# Editing a minibinder against a thioredoxin domain-containing protein

The target is a thioredoxin domain-containing protein from Bacteria candidate phyla.

Target sequence: MLLFFYGEECPHCHRMMPLLDRLEAEHSVKFQRLETWHNAENARKLKEYDPGGEKCGGVPFFFNINTQAFVCGEVAYEDLLPLIGDAEEADA

Starting binder sequence: MSLAERFEELSRRFRERLPELQSIAVGLNYAAVNVDEVSEEDAERLLRLAEDLFENGSPDEAAEEFERELREVFGEEGVRIFESARR

Structure prediction before any mutation:
């Protein structure tokens, strides 16, 4: 399962959304997109996967639950590719 | 209603009614998520301040007043999220 944590007012997050759209289309994967600045349930989930901020300490934050791979912050398209290494096959 | 639920509700009210103070809504959401890490006395003090700012606050000063109390209660980590929302 692939997660994208973001904040609604976060400019870095919004700049990543076209790249994420492209990644999903090109590799037939789907990210669960979780707004965390106005949604307490999603913010609690972010805290669960990034306890104490040890991985990222904020948003944008990309996480693969199955492999534990993550990406923190605004990055280039190619830097997202490790997130989906094993996820591309299961379109189910 | 729990303190977490009160913070969440007030956060929604800020976002809906006072969009120029959306940073306070973000800070209240943070407080809802982390309320169990601080004393009830401190959390209640922050909640009461936010309620007063909602009803009576000067928009130009409300964010600074909220930030000071947020820092007192939740430290620099809480303020970091709040400041990110102001940009």
């Amino acid at each position: 399962m692939l997660l994208f944590f973001y904040g609604e007012e976060c400019p870095h997050c919004h700049r990543m959304m076209p790249l994420l759209d492209r990644l999903e289309a090109e590799h037939s994967v789907k990210f669960q997109r979780l707004e965390t600045w106005h949604n307490a349930e999603n913010a609690r989930k972010l805290k669960e996967y990034d306890p104490g901020g040890e991985k990222c300490g904020g948003v944008p934050f990309f996480f693969n639950i199955n492999t534990q791979a993550f990406v923190c912050g605004e990055v280039a398209y190619e830097d997202l590719l490790p997130l989906i290494g094993d996820a591309e096959e299961a379109d189910a | 209603m729990s303190l977490a639920e009160r913070f969440e509700e007030l956060s929604r009210r800020f976002r809906e009614r006072l969009p120029e103070l959306q940073s306070i809504a973000v800070g209240l959401n943070y407080a809802a998520v982390n309320v169990d890490e601080v004393s009830e006395e401190d959390a209640e003090r922050l909640l009461r301040l936010a309620e007063d700012l909602f009803e009576n606050g000067s928009p130009d000063e409300a964010a600074e007043e909220f930030e000071r109390e947020l820092r007192e209660v939740f430290g620099e980590e809480g303020v970091r999220i709040f400041e990110s929302a102001r940009r």

All structures and outcomes here are computed predictions, and none has been tested by experiment.

## E77L

The first mutant carries E77L, which is predicted to stabilize binding. The binder's E77, in helix 5, makes no lasting contact with the target, whereas leucine lies against the target's loop residues G52, G53 and G57. The binder's R80 also comes to rest on G57. Glycines leave their backbone exposed, and a nonpolar side chain can probably cover that surface more readily than a charged one that must shed water. This mutant becomes the template, the design on which further edits are made.

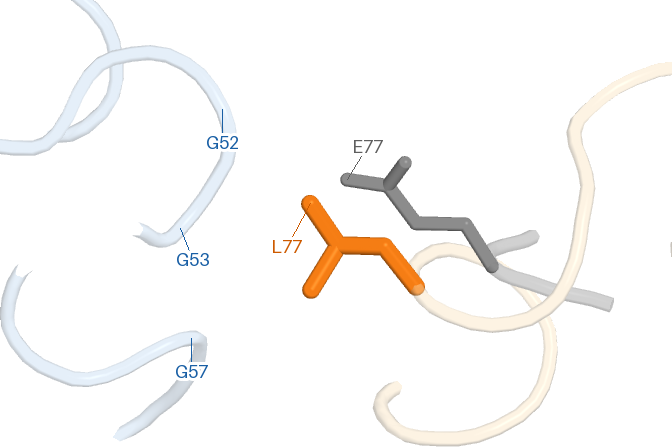
E77L beside the target's G52, G53 and G57, with the old side chain in gray, the new one in orange and target residues in blue. Each close-up shows one of several predicted models, with close polar atoms joined by dashes; some don't hold up in repeat predictions, and the text doesn't count them.

## L77H/S84F

The binder bearing L77H/S84F is predicted to stick to the target less well than the template. Histidine only grazes the target's G57, giving up the leucine's coverage of the glycines, and the binder's R80 leaves G57. Further along helix 5, phenylalanine meets the target's W37, as serine did. The uncovered glycines are a plausible cause, though the two edits cannot be separated. Neither is kept.

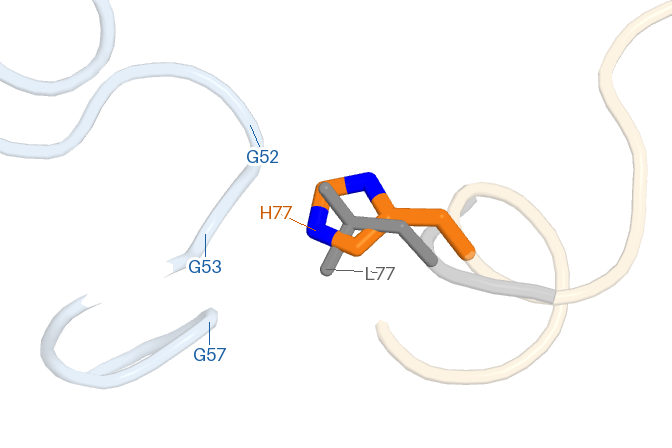
L77H with the target's G52, G53 and G57.

## R15H

Once R15H is introduced into helix 1, the binder is expected to bind more weakly. Histidine keeps the arginine's contact with the target's H38 and makes a hydrogen bond to the target's E8. Elsewhere, however, the binder's Q22 parts from the target's E9, and its L77 from G52 and G57. The cost may lie in these distant losses rather than at the edited site. The template keeps R15.

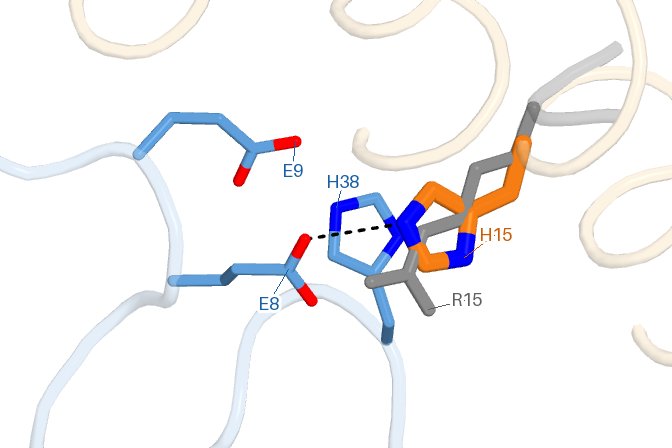
R15H with the target's E8, E9 and H38.

## V26L/N34M

The V26L/N34M change, in helix 2, greatly hurts predicted binding. In the template, V26 sits against the target's W37, and N34 touches and hydrogen-bonds to the target's K47. The mutant cannot be placed reliably on the target, so its contacts are unknown. Leucine may crowd the tryptophan, and methionine is a poor hydrogen-bond partner for lysine, but either edit or both could be responsible. Both are dropped.

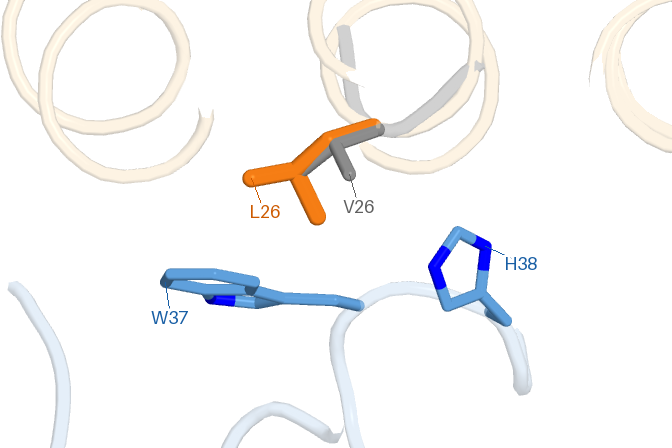
V26L with the target's W37 and H38, the mutant superimposed on the template's pose.

## V26A/L77R

With V26A/L77R, the binder's modelled hold on the target is far looser. Alanine only brushes the target's W37 and H38, where valine rested on W37, and arginine trades the leucine's spread across the glycines for a glancing contact with G52. The binder's I81 now reaches W37, while its R80 loses G57. Weakening two nonpolar contacts at once probably explains the large drop, with each edit's share unknown. The template is unchanged.

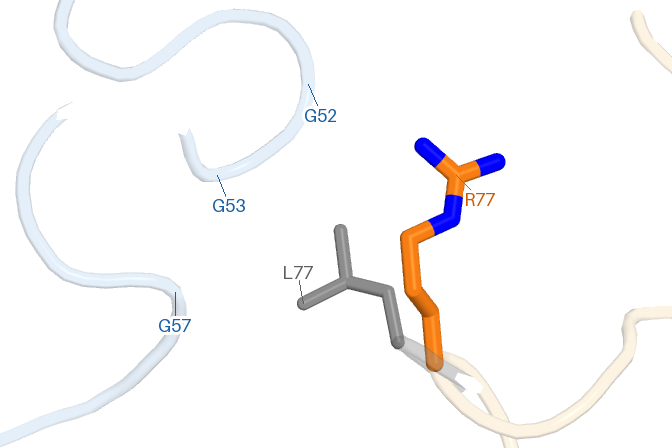
L77R with the target's G52, G53 and G57.

## E37Q/R80F

Swapping in E37Q/R80F is predicted to leave a weaker binder. The binder's E37, in helix 2, forms a salt bridge with the target's K47, which neutral glutamine scarcely meets. The binder's R80 hydrogen-bonds to the backbone of the target's C56 and lies on G57, while phenylalanine finds no stable partner. The binder's L77 also loses G52.

K47 does acquire a salt bridge with the binder's D36 and a hydrogen bond to the backbone of its V33, but these apparently fail to offset the combined losses. Neither edit is retained.

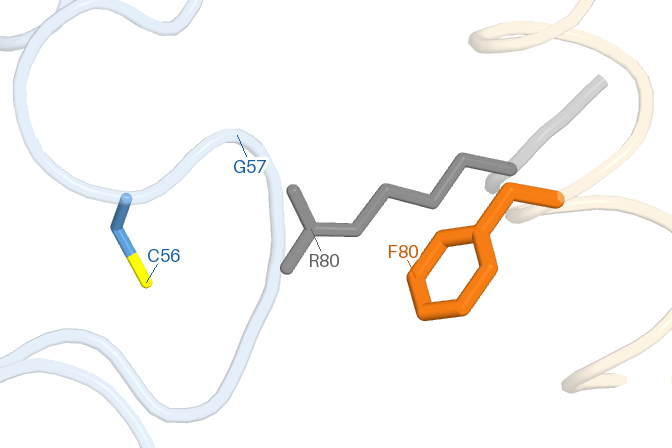
R80F with the target's C56 and G57.

## N34Y

For N34Y, the computed verdict is strongly destabilizing for binding. Tyrosine still touches the target's K47 but lacks the asparagine's hydrogen bond to it. The binder's Y30 gains a hydrogen bond to the target's T36 and contact with T36 and A43, while its S84 comes away from W37. The bulky ring seems to shift the binder into a less favorable seat, so new contacts need not mean a better interface. N34 stays.

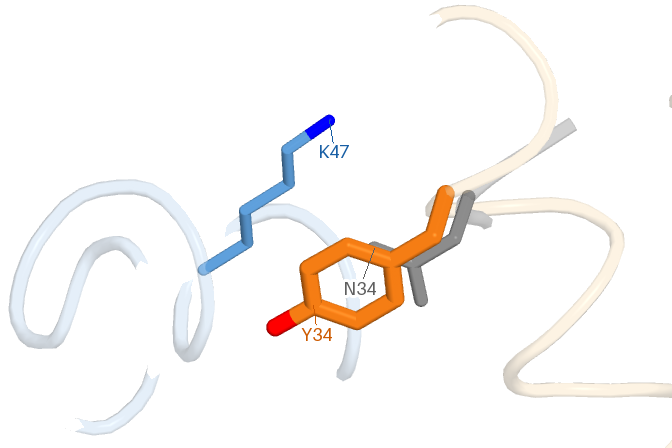
N34Y with the target's K47.

## A32M

The binder bearing A32M is expected to stick far less well than the template. A32, in helix 2, lies just within reach of the target's R44, and methionine extends onto the target's A40. At the same time, the binder's E8 loses both its contact with A40 and its salt bridge with R44, and the binder's N29 loses its hydrogen bond to the A40 backbone. The longer side chain appears to intrude on a patch its neighbors already serve. The edit is discarded.

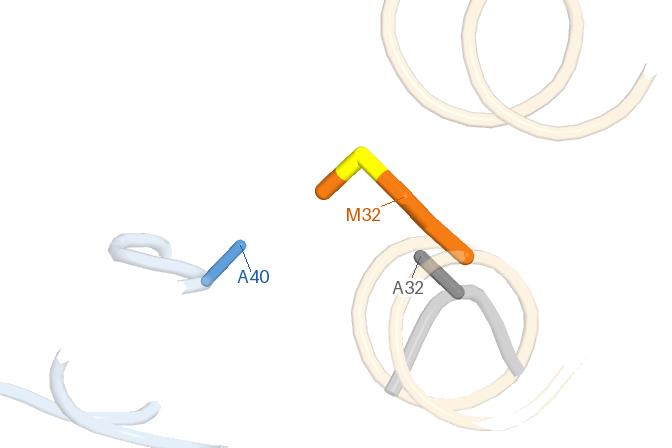
A32M with the target's A40.

## Q22T/S84A

Once Q22T/S84A is introduced, the model predicts a tighter binder. In helix 2, threonine only skims the target's E9 and H38, where glutamine leaned on E9. In helix 5, alanine keeps the serine's contact with the target's W37. The contacts offer no clear explanation for the gain. Alanine favors helices and may suit the tryptophan face better than a hydroxyl does, but neither edit is tested alone. Both join E77L in the template.

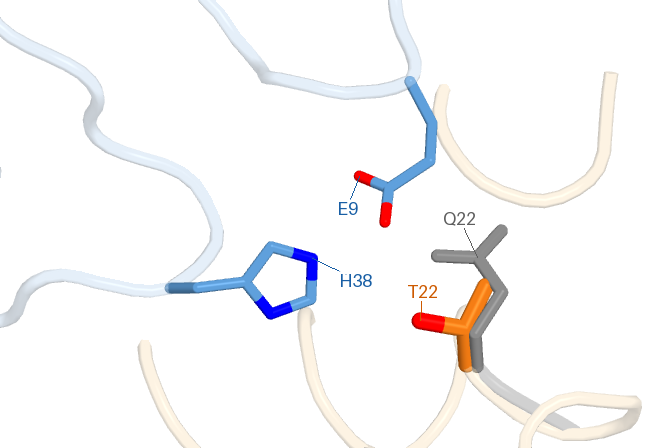
Q22T with the target's E9 and H38.

## R15H on the E77L/Q22T/S84A template

On this template, the R15H change is roughly neutral for predicted binding. The arginine's salt bridge with the target's E8 gives way to a hydrogen bond from histidine, and contact with the target's H38 persists. The distant losses seen in the earlier R15H mutant do not recur, which suggests that histidine is an adequate local substitute whose cost depends on the rest of the binder. With nothing gained, R15 remains.

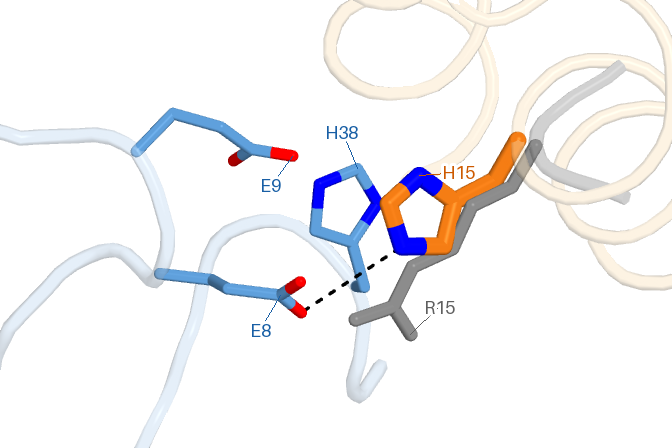
R15H with the target's E8, E9 and H38.

## E37Q/A85L

E37Q/A85L loosens the binder's computed hold on the target. Glutamine again forfeits the salt bridge with the target's K47. In helix 5, leucine keeps the alanine's contact with the target's W37 and also reaches E9, while the binder's L77 slips off G57. Both mutants containing E37Q fare worse, which points toward the missing charge, though the added bulk beside W37 may also contribute. The pair is not carried forward.

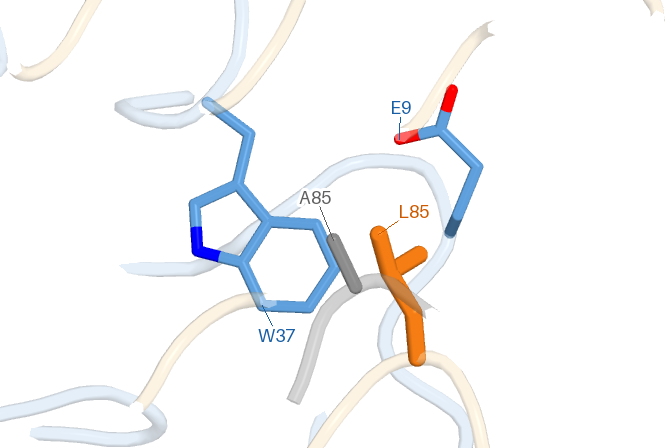
A85L with the target's E9 and W37.

## V33N

Swapping in V33N is expected to leave a much weaker binder. The binder's V33, in helix 2, nestles among A40, A43 and R44 on a target helix. With asparagine there, no dependable binding position emerges. Two alanine methyl groups and the stem of an arginine make a largely nonpolar seat, where an amide would probably lose its water without finding replacement hydrogen bonds. The template keeps V33.

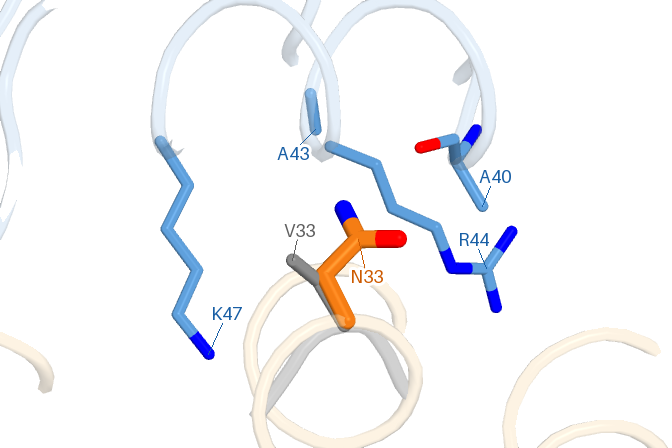
V33N with the target's A40, A43, R44 and K47, the mutant superimposed on the template's pose.

## A85G

A85G is predicted to destabilize binding. The binder's A85 rests its methyl group on the target's W37, and glycine hardly reaches the ring. Removing that small nonpolar contact likely accounts for some of the loss, and glycine may also fray the end of helix 5. A85 is retained.

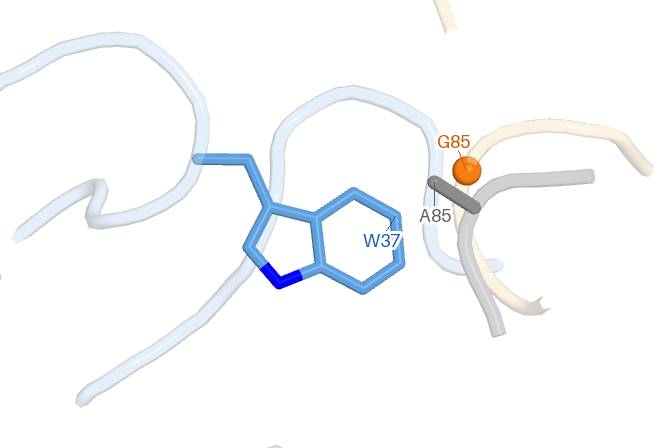
A85G with the target's W37.

## N29H

The binder bearing N29H is modelled as sticking far less well than the template. Its N29, in helix 2, hydrogen-bonds to the backbone of the target's T36 and A40 while fitting against W37, H38 and A40. The histidine mutant yields no trustworthy arrangement on the target. Backbone partners have little freedom to adjust, so a larger ring with differently placed donors and acceptors probably cannot stand in for the amide. N29 stays.

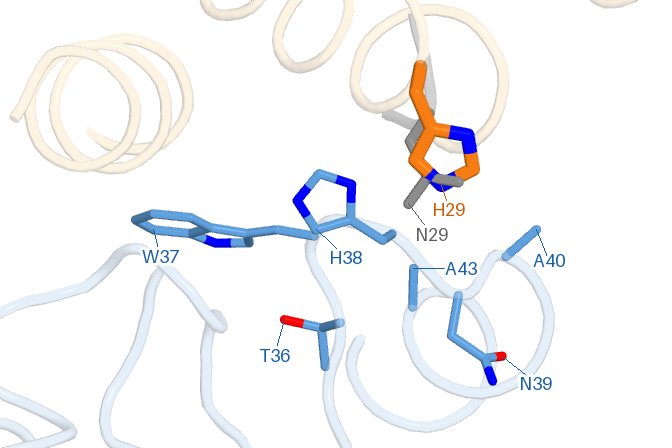
N29H with the target's T36, W37, H38, N39, A40 and A43.

## E37R

Once E37R is introduced, predicted binding weakens. Arginine still touches the target's K47, but it places a positive charge beside the lysine where glutamate supplied a salt bridge. The binder's D36 pairs with K47 instead, apparently without making up the difference. This single edit supports the inference from the E37Q mutants that position 37 is best left acidic, and the template keeps E37.

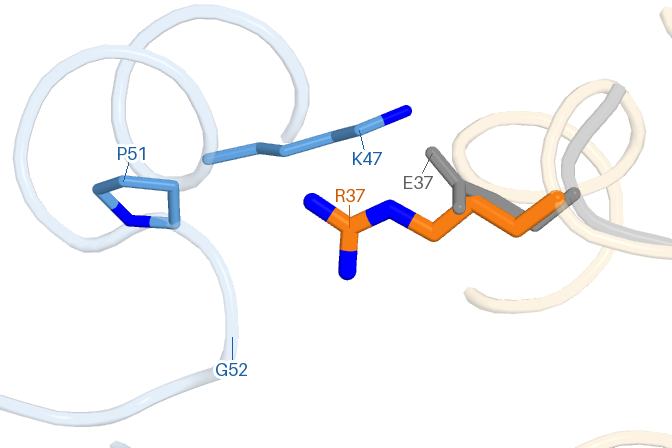
E37R with the target's K47, P51 and G52.

## V26D

The V26D change severely hurts computed binding. The valine's contact with the target's W37 is replaced by nothing that can be described, since the mutant's position on the target is uncertain. Pressing a carboxylate against a tryptophan face is likely to be costly. The leucine and alanine mutants also fared badly, consistent with a need for valine's size as well as its nonpolar character, although each carried a second edit. V26 remains.

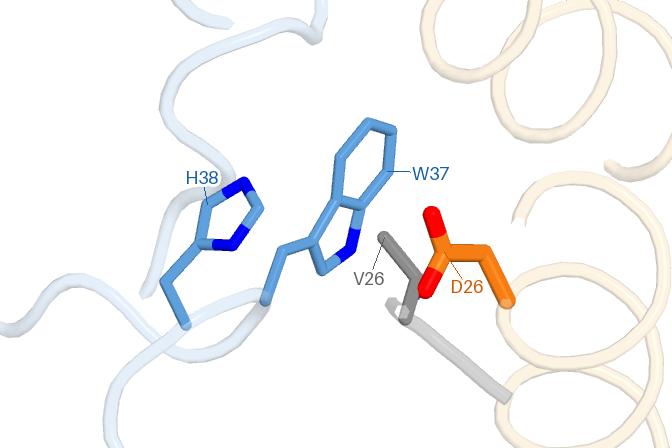
V26D with the target's W37 and H38.

## R15E

Under R15E, the binder's predicted hold becomes far looser. Glutamate hydrogen-bonds to the target's H38, but the salt bridge with the target's E8 is gone. The interface also rearranges: the binder's N29 and A85 lose contact with W37 and its L77 with G57, while its V26 gains H38 and its I81 gains W37. Repulsion from the target's acidic E8 and E9 may drive this shift, which would fit the milder effects of histidine. The edit is dropped.

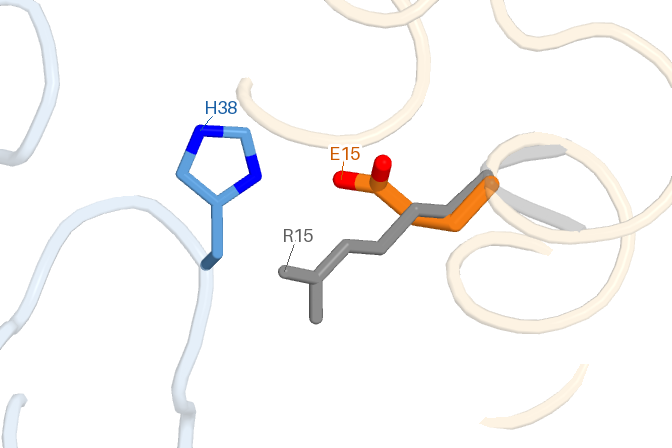
R15E with the target's H38, the template superimposed on the mutant's pose.

## R87Q

Swapping in R87Q is predicted to leave a stronger binder. Position 87 is the binder's C-terminal residue, outside the helices, and neither arginine nor glutamine holds a lasting contact with the target. The edit removes a positive charge, but the contacts do not explain the improvement. R87Q enters the template.

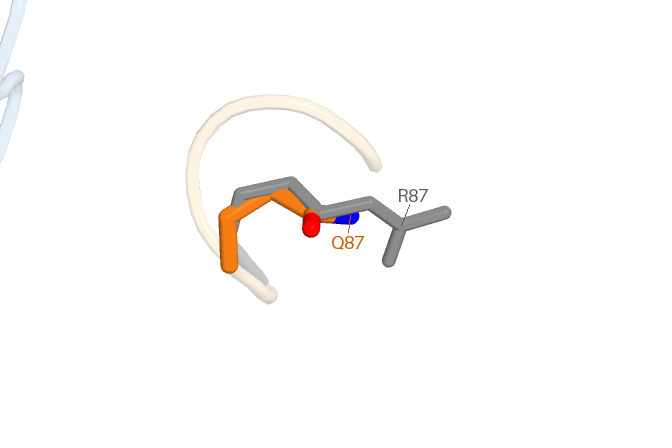
R87Q, with no target residue close enough to be drawn.

## N34Y on the E77L/Q22T/S84A/R87Q template

On this template, N34Y is computed to be strongly destabilizing for binding. Tyrosine again lies against the target's K47 without the asparagine's hydrogen bond. The binder's L77 loses G57, and its A84 loses W37. The same result in two backgrounds suggests that the site needs a compact hydrogen-bonding side chain, and that bulk here disturbs helix 5 as well. The template is unchanged.

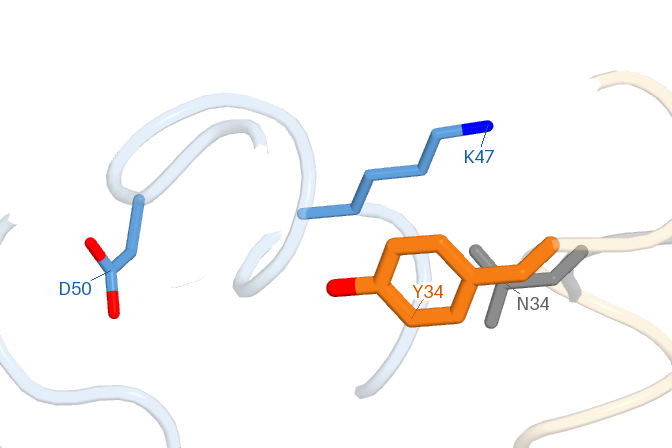
N34Y with the target's K47 and D50.

## The resulting design

The best design overall carries Q22T/E77L/S84A/R87Q. It is predicted to bind far better than the starting binder, and its interface is modelled with confidence.

Final binder sequence: MSLAERFEELSRRFRERLPELTSIAVGLNYAAVNVDEVSEEDAERLLRLAEDLFENGSPDEAAEEFERELREVFGELGVRIFEAARQ

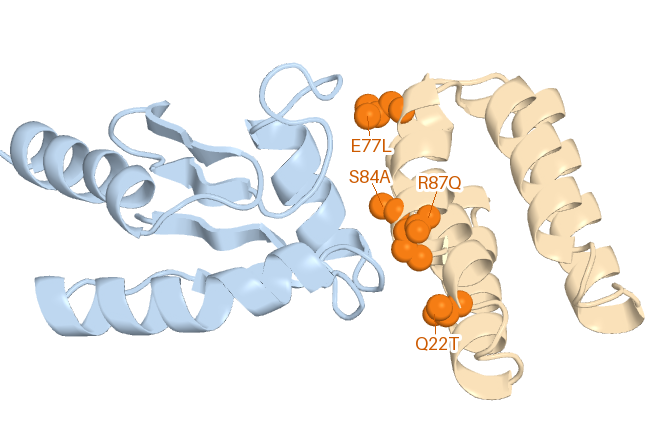
The whole final complex, with the target in pale blue, the binder in pale orange and the side chains that differ from the start as orange spheres.

## What this target wants from a binder

The predictions favor a closely fitted helix 2. The binder's N29 supplies a compact amide to the target backbone at T36, W37 and A40, while V26 and V33 supply modest nonpolar side chains to W37 and to the A40, A43 and R44 patch. Small residues at binder positions 84 and 85 complete the contact with W37, with alanine preferred to glycine at 85. Leucine at 77 is the favored cover for the target's glycine-rich loop.

Around this core, the predictions favor complementary polar groups. The binder's N34 and E37 engage the target's K47, the binder's E8 pairs with the target's R44, and the binder's R15 pairs with the target's E8, though histidine can serve there in some backgrounds. T22 and Q87 accompany predicted gains without a clear structural reason.

The changes to avoid, on these predictions, are polar or charged replacements for V26 and V33, bulkier residues at 29, 32 and 34, and like charges facing the target's K47 or E8. An added contact is a poor bargain when it displaces the hydrogen bonds and salt bridges that already seat the binder.